Engineer: This site on an ABM domain-containing protein from Bacteroidota mixes lysines and arginines with aromatic and aliphatic side chains. How does an antibody Fv cover the greasy parts while accommodating the charges?

The target is: MFVRIVKMSFHPEKIEAFLFNFNEKKEFIRKSAGCRLLELYRDKTNPSIFFTYSYWDTEQDLENYRNSDLFKGVWAKTKVLFNDKPQAWSLDKLTSLP

The starting Fv is: VH: QVQLVQSGAEVKKPGASVKVSCKASGYTFTDYMINWMRQAPGQGLEWMGWIYPGYSVTTYADKFQGRVTFTLDTSISTAYMELSRLRSDDTAVYYCARDASDKDIVAPAFGIWGQGTLVTVSS VL: DVVMTQSPLSLPVTLGQPASISCRSSQSLLDVEGINFLHWYLQKPGQSPQLLIYLASNRASGVPDRFSGSGSGTDFTLKISRVEAEDVGVYYCMQEDVYPFTFGQGTKLEIK

Folding the sequences together gives this model.
Amino acid sequence: MFVRIVKMSFHPEKIEAFLFNFNEKKEFIRKSAGCRLLELYRDKTNPSIFFTYSYWDTEQDLENYRNSDLFKGVWAKTKVLFNDKPQAWSLDKLTSLP
Amino acid sequence: QVQLVQSGAEVKKPGASVKVSCKASGYTFTDYMINWMRQAPGQGLEWMGWIYPGYSVTTYADKFQGRVTFTLDTSISTAYMELSRLRSDDTAVYYCARDASDKDIVAPAFGIWGQGTLVTVSS
Amino acid sequence: DVVMTQSPLSLPVTLGQPASISCRSSQSLLDVEGINFLHWYLQKPGQSPQLLIYLASNRASGVPDRFSGSGSGTDFTLKISRVEAEDVGVYYCMQEDVYPFTFGQGTKLEIK
Repeated sequence: MFVRIVKMSFHPEKIEAFLFNFNEKKEFIRKSAGCRLLELYRDKTNPSIFFTYSYWDTEQDLENYRNSDLFKGVWAKTKVLFNDKPQAWSLDKLTSLP
Repeated sequence: QVQLVQSGAEVKKPGASVKVSCKASGYTFTDYMINWMRQAPGQGLEWMGWIYPGYSVTTYADKFQGRVTFTLDTSISTAYMELSRLRSDDTAVYYCARDASDKDIVAPAFGIWGQGTLVTVSS
Repeated sequence: DVVMTQSPLSLPVTLGQPASISCRSSQSLLDVEGINFLHWYLQKPGQSPQLLIYLASNRASGVPDRFSGSGSGTDFTLKISRVEAEDVGVYYCMQEDVYPFTFGQGTKLEIK
């Protein structure tokens, strides 16, 4: 199991469109094989910056999702709303405290 | 059937404005962006921008910023492109286009195109 | 602006023979999710453009399997395994990665 983080930045006037699109698709994304968690965060200082935080069983599960029609559609509709290039990380969880 | 039907050809003088309509049918108008392109006679394609009908959010190519306006009438599923202060080099076929889609799948790229609207700008 | 450069600009082909069109972008079209935002269109004489290939390698609905797309980053190729009379027209690549979205100059395919 590993963590996927995606940082996104939007034009202020396009944030509502992003949130609507994400909210319509979030349950389908969460149901993807190997996905164990999906969370959306907004930066407290710059409200145009958002992060998705997700758990995936294996890197192959994430890759299968990224090659799916679901992801390609969601990403294409989200990408057009960005005001800056996104960043992404795949992370090993080194410590977890309940 | 998913269709985009555009208004008829227009002849305009330099300095005038033109407003091209793009009527959508066969799908939920508010779910998909409408992109606008143009093609001068014998030339390639040029992207002008898009509008997202569900949120009335627009993006204009910098080249057209300040001269182009995208608007909507959602009650008749119609998008409009208005280009002002026309010049002779604005003579082109103007196209609207929507994302490619299969019934339940939205694919990126411009899969559904209007038939084009010739705008001729001549003195 | 991202410049899209097609080669060749004119492509005469014998019916039944393969054809290949190159598209090069002035910067990588590969995003953080490993997706190339590069599309191919065909504009037949007197018609609107029609989508052939999206995201570098996916055939659009109704497009024959003799059309294929490949490549990544800055270099992309459209191939037609056996050219038919209905394939005549101008082929355009387009990037949808960075604003403004830009098209290649076009490749005119003709039957010789």

Analyst: Every structure and outcome here is a computed prediction, untested by experiment. Numbering runs sequentially along each chain, and residues without a heavy-chain or light-chain label belong to the target.

Engineer: The first round is heavy-chain Y52->W/V106->S. The tyrosine has no steady contact, and the valine grazes D69 and G73.

Analyst: The pair is predicted to bind better and becomes the running best. Tryptophan lies against A17, N21, K77 and L81, while serine only skims the target. The larger ring plausibly fills unused space, though neither replacement is tested alone.

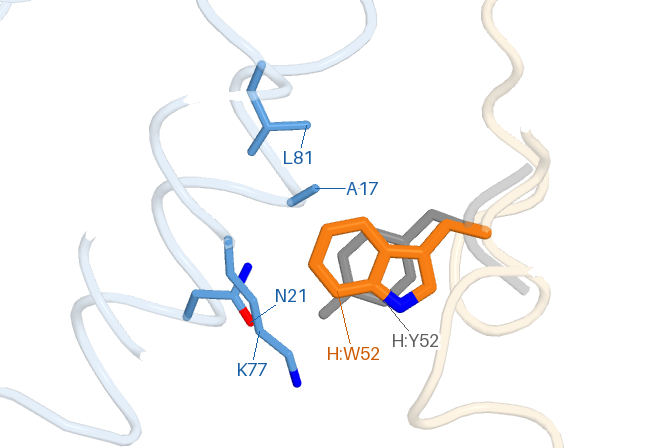
Heavy-chain Y52->W beside A17, N21, K77 and L81, with the old side chain gray, the new orange and target residues blue. The close-ups each come from a single predicted structure, whose polar contacts are dashed; a bond that most other predictions lack is treated as absent in the text.

Engineer: What about heavy-chain V57->H / light-chain V32->E/E33->F? The heavy-chain valine touches K14, and the light-chain valine P86, Q87 and A88. The glutamate forms salt bridges with R4 and R66 and rests against F71 and W75.

Analyst: They are expected to hurt greatly. No reliable pose emerges, so blaming the lost arginine pairing is only an inference.

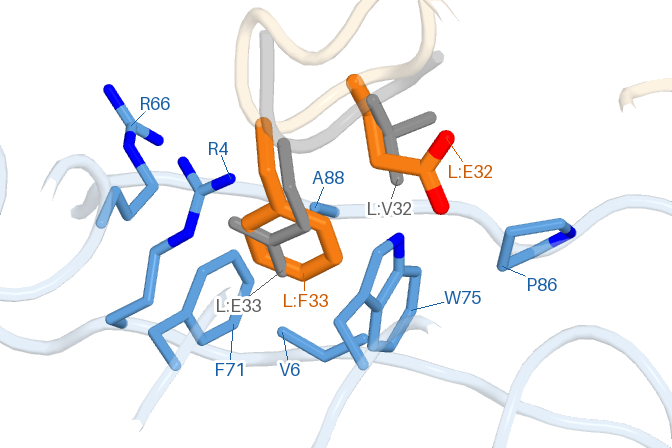
Light-chain V32->E/E33->F overlaid on the earlier pose, near R4, R66, W75 and P86.

Engineer: And light-chain D31->S alone? The aspartate hydrogen-bonds to W75 and pairs with K79.

Analyst: The predicted effect is strongly negative. The pose is uncertain, but aspartate's particular shape and charge may help seat this loop.

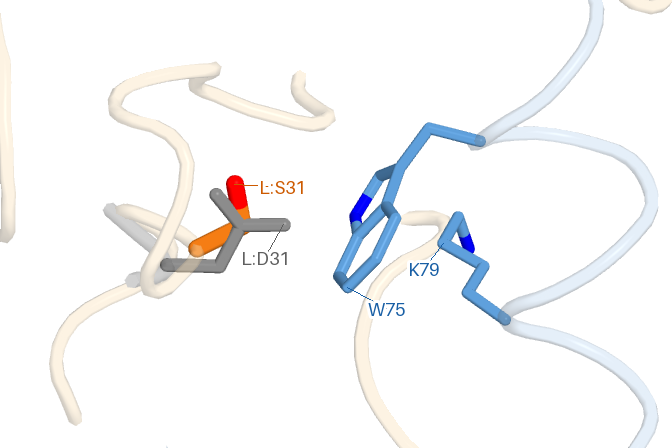
Light-chain D31->S with W75 and K79.

Engineer: Heavy-chain V57->I changes the valine lying against K14. What follows?

Analyst: It is expected to help, and is carried forward. Isoleucine keeps that contact, and the heavy-chain T58 backbone gains a hydrogen bond to K14, although light-chain D31 loses its salt bridge. The extra carbon may settle the loop against the lysine.

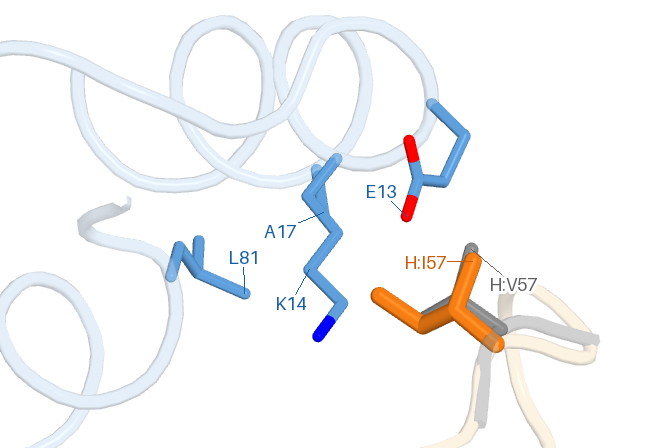
Heavy-chain V57->I among E13, K14, A17 and L81.

Engineer: Next is heavy-chain I105->G / light-chain D31->E/E33->G. The isoleucine has no regular partner, the aspartate bonds to W75, and the glutamate bridges R4 and R66.

Analyst: This variant is predicted to bind far worse. The heavy-chain glycine gains nothing, the new glutamate merely brushes W75 and P86, and the light-chain glycine offers just a backbone hydrogen bond to R66. Disturbing both acidic anchors is the likely cost.

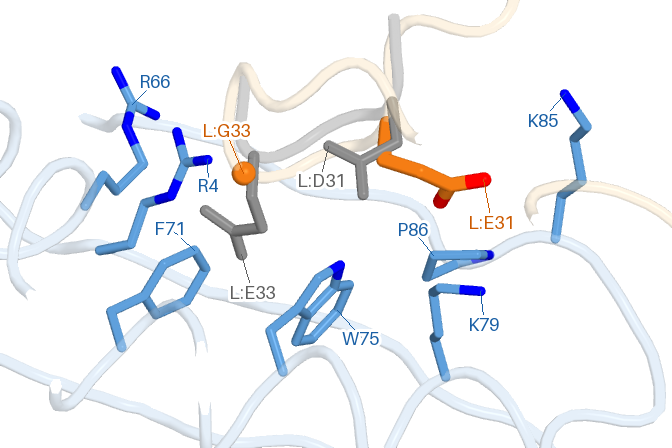
Light-chain D31->E/E33->G near R4, R66, W75 and P86.

Engineer: How does heavy-chain W52->F / light-chain F37->S fare? The tryptophan currently meets K77 and L81, and the phenylalanine covers W75, A76 and K79.

Analyst: Its predicted effect is negative. The smaller heavy-chain ring reaches only K77, and serine hydrogen-bonds to K79. That bond and a restored salt bridge from light-chain D31 apparently cannot repay the lost packing.

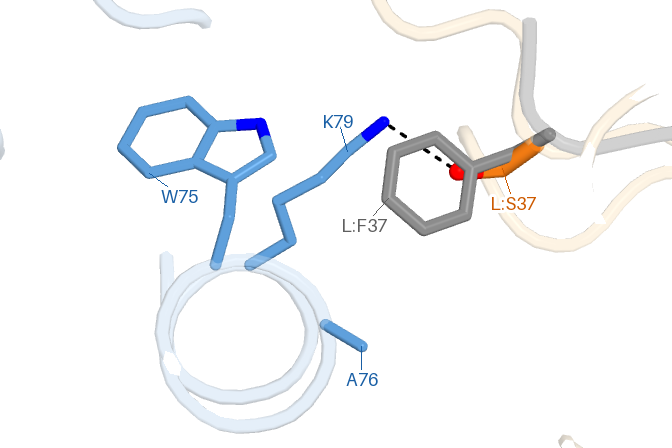
Light-chain F37->S beside W75, A76 and K79.

Engineer: Consider heavy-chain T58->S / light-chain Y99->V. The threonine's backbone bonds to K14, and the tyrosine hydrogen-bonds to the V80 backbone.

Analyst: Binding is predicted to be much worse. Serine hardly reaches K14, valine has no stable contact, and heavy-chain D102 sits near the like-charged E24. Losing both hydrogen bonds may let the interface shift.

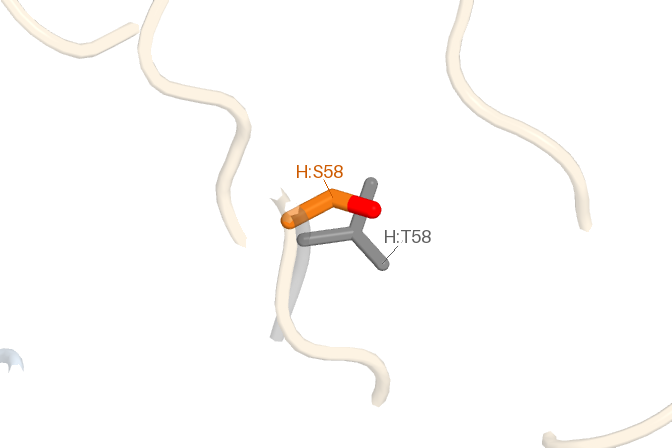
Heavy-chain T58->S, with no target residue close enough to draw.

Engineer: Then comes heavy-chain A107->G / light-chain I35->L/F101->W. Only the isoleucine has a steady partner, F71.

Analyst: Together they are expected to help, giving a new running best. Glycine skims G73 and A76, leucine keeps F71, and tryptophan reaches V80. Extra cover on V80 is a plausible reason, but the three share the credit.

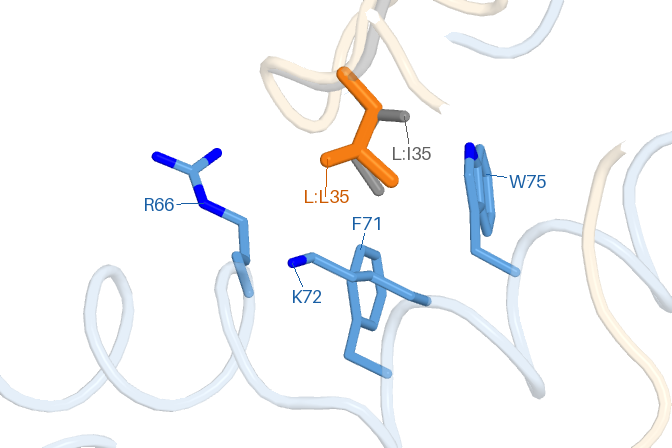
Light-chain I35->L with R66, F71, K72 and W75.

Engineer: What of heavy-chain S106->D / light-chain E33->R/Y99->F? The serine now touches K77, the glutamate holds both arginines, and the tyrosine both bonds to and leans on V80.

Analyst: The predicted effect is heavily negative, with no dependable pose. Arginine would probably repel R4 and R66, and phenylalanine lacks the hydroxyl for the V80 bond.

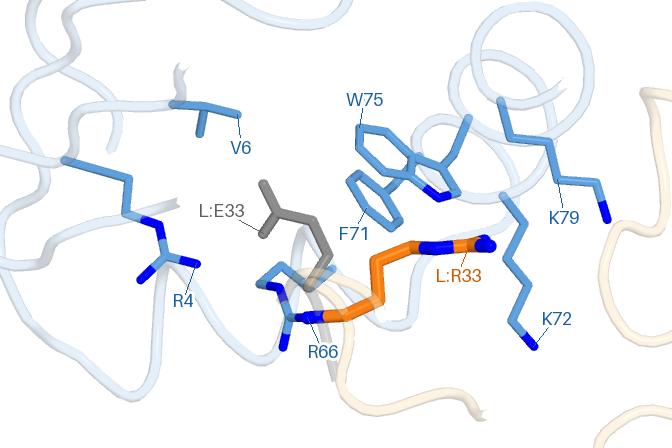
Light-chain E33->R near R4, R66, F71 and W75.

Engineer: And heavy-chain W52->D / light-chain L35->V? The tryptophan contacts N21, K77 and L81, and the leucine F71.

Analyst: That pair should hurt badly, according to the prediction. Aspartate finds no lasting partner, and valine only grazes F71 and W75. Both seem too short, so an acid near a lysine is no guarantee of a salt bridge.

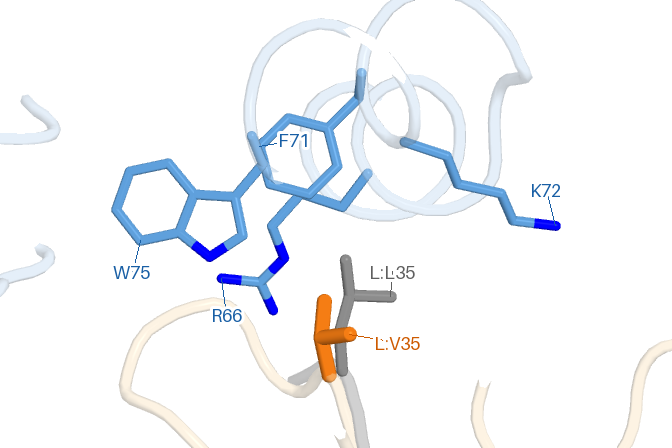
Light-chain L35->V beside R66, F71, K72 and W75.

Engineer: Another round brings heavy-chain I105->S / light-chain N58->R/Y99->V. The isoleucine brushes G73, the asparagine hydrogen-bonds to K72, and the tyrosine holds V80.

Analyst: It is predicted to bind far worse. Serine skims D69, arginine presses its positive charge close to K72, and valine lets go of V80. Repulsion and lost hydrogen bonds could both contribute.

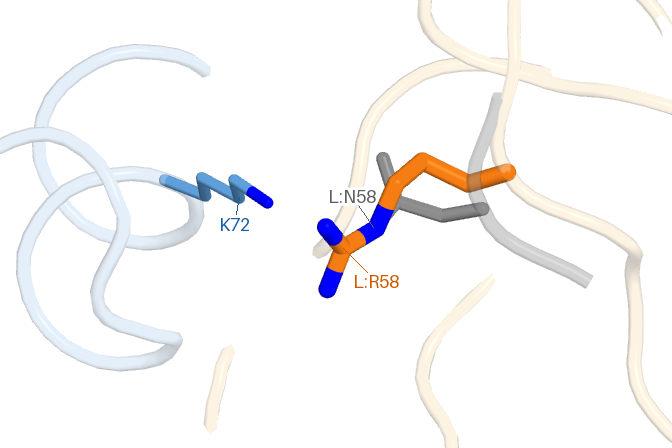
Light-chain N58->R next to K72.

Engineer: Heavy-chain M33->I / light-chain Y99->W alters two residues resting on V80, the tyrosine also bonding to its backbone. What happens?

Analyst: A large negative effect is predicted. Both new side chains still touch V80, but that hydrogen bond disappears, as do backbone bonds from heavy-chain T58 to K14 and light-chain E96 to K79. Packing alone seems insufficient.

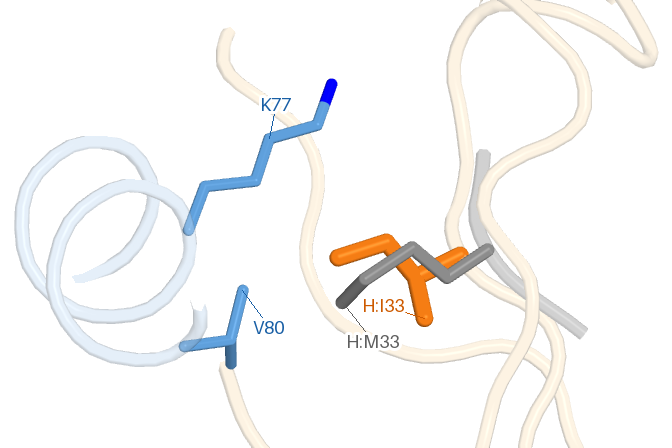
Heavy-chain M33->I with K77 and V80.

Engineer: How about light-chain E33->N/L55->Y/Y99->I? The glutamate pairs with R4 and R66, the leucine lies along K72, and the tyrosine engages V80.

Analyst: These are expected to hurt severely. Asparagine stays against R66, F71 and W75 without the salt bridges, and the other two lose steady contact. Any of those losses might matter.

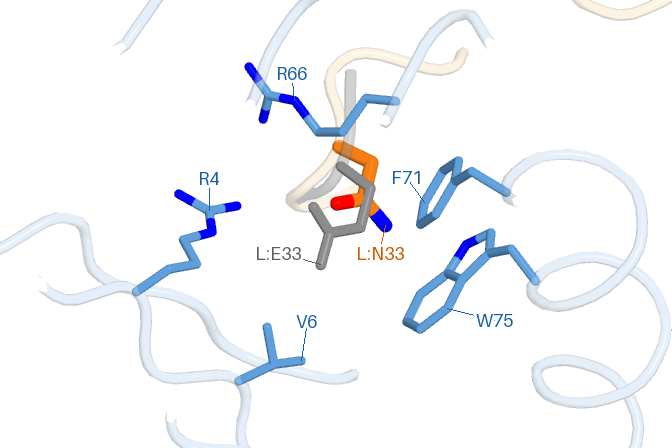
Light-chain E33->N among R4, V6, R66, F71 and W75.

Engineer: Take heavy-chain W52->R/S106->V / light-chain L35->P. The tryptophan meets N21, K77 and L81, the serine K77, and the leucine F71.

Analyst: Much worse binding is predicted. Arginine sits near the like-charged K77, valine meets D69 and K72, and proline loses F71. Repulsion and reduced hydrophobic cover probably outweigh the new contacts.

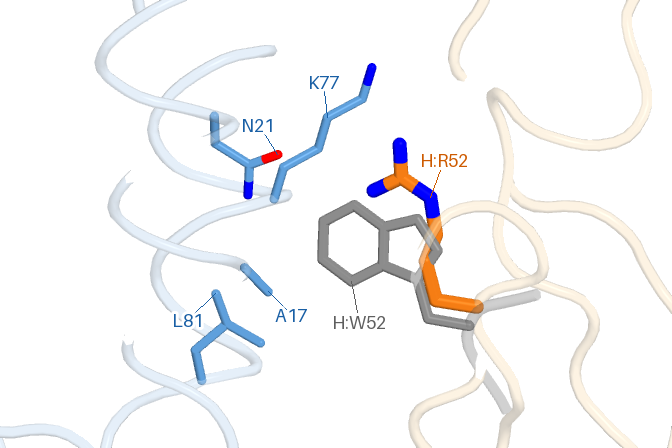
Heavy-chain W52->R near A17, N21, K77 and L81.

Engineer: What does light-chain Y99->M do alone, given the tyrosine's packing and hydrogen bond at V80?

Analyst: The predicted effect is strongly negative. Methionine still touches V80 but makes no bond to its backbone, and heavy-chain T58 loses its bond to K14. This isolates the position and suggests that the tyrosine hydroxyl matters, consistent with every other replacement there.

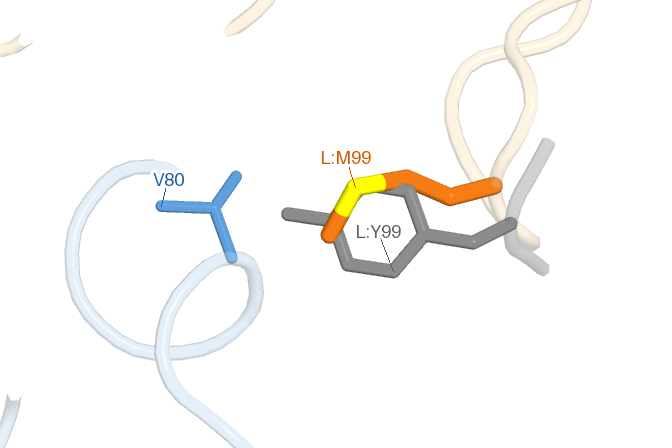
Light-chain Y99->M beside V80.

Engineer: And heavy-chain P108->W, where the proline sits against A76?

Analyst: It is expected to hurt. Tryptophan reaches K72 as well as A76, but contacts vanish between heavy-chain W52 and N21, heavy-chain S106 and K77, and light-chain L35 and F71. Its bulk may push those residues out of place.

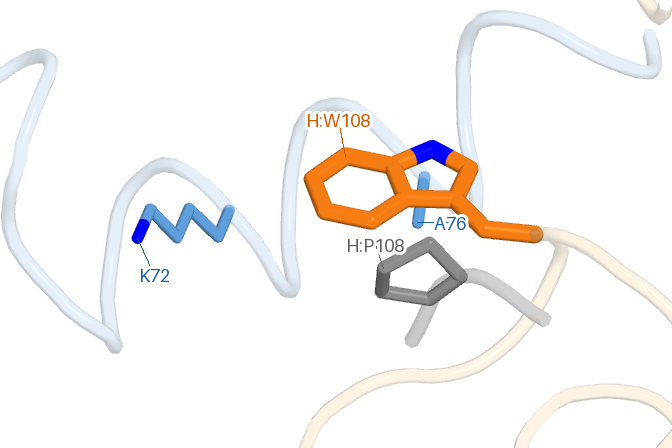
Heavy-chain P108->W with K72 and A76.

Engineer: Which design is best overall?

Analyst: The one carrying heavy-chain Y52->W/V57->I/V106->S/A107->G and light-chain I35->L/F101->W. It is predicted to bind far better than the start, with a confidently modelled interface.

Its sequence is: VH: QVQLVQSGAEVKKPGASVKVSCKASGYTFTDYMINWMRQAPGQGLEWMGWIWPGYSITTYADKFQGRVTFTLDTSISTAYMELSRLRSDDTAVYYCARDASDKDISGPAFGIWGQGTLVTVSS VL: DVVMTQSPLSLPVTLGQPASISCRSSQSLLDVEGLNFLHWYLQKPGQSPQLLIYLASNRASGVPDRFSGSGSGTDFTLKISRVEAEDVGVYYCMQEDVYPWTFGQGTKLEIK

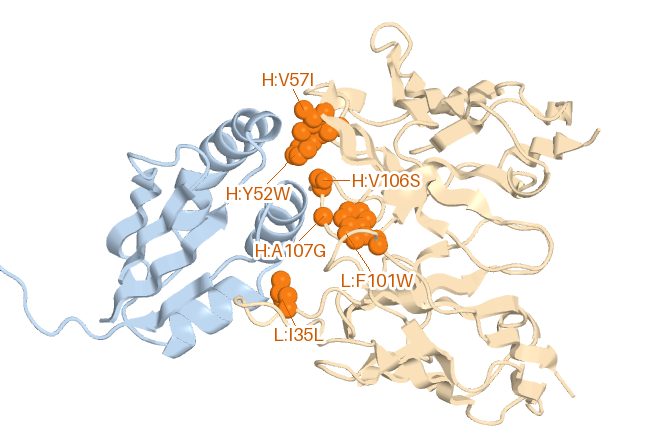
The final complex, with the target pale blue, the binder pale orange and side chains differing from the start as orange spheres.

Engineer: So what does this target want from a binder?

Analyst: The predictions favor precisely placed polar groups: light-chain Y99 bonding to the V80 backbone, light-chain D31 bonding to W75, and light-chain E33 pairing with R4 and R66. Single replacements support the first two, while the evidence for the glutamate comes from combinations.

They also favor hydrophobic cover, with heavy-chain I57 along K14 and, judging from combined replacements, heavy-chain W52 over K77 and L81, light-chain W101 on V80, light-chain L35 on F71, and light-chain F37 across W75, A76 and K79.

They disfavor positive charges facing R4, R66, K72 or K77, shrinking those packing side chains, tryptophan's bulk in place of heavy-chain P108, and trading the V80 hydrogen bond for packing alone.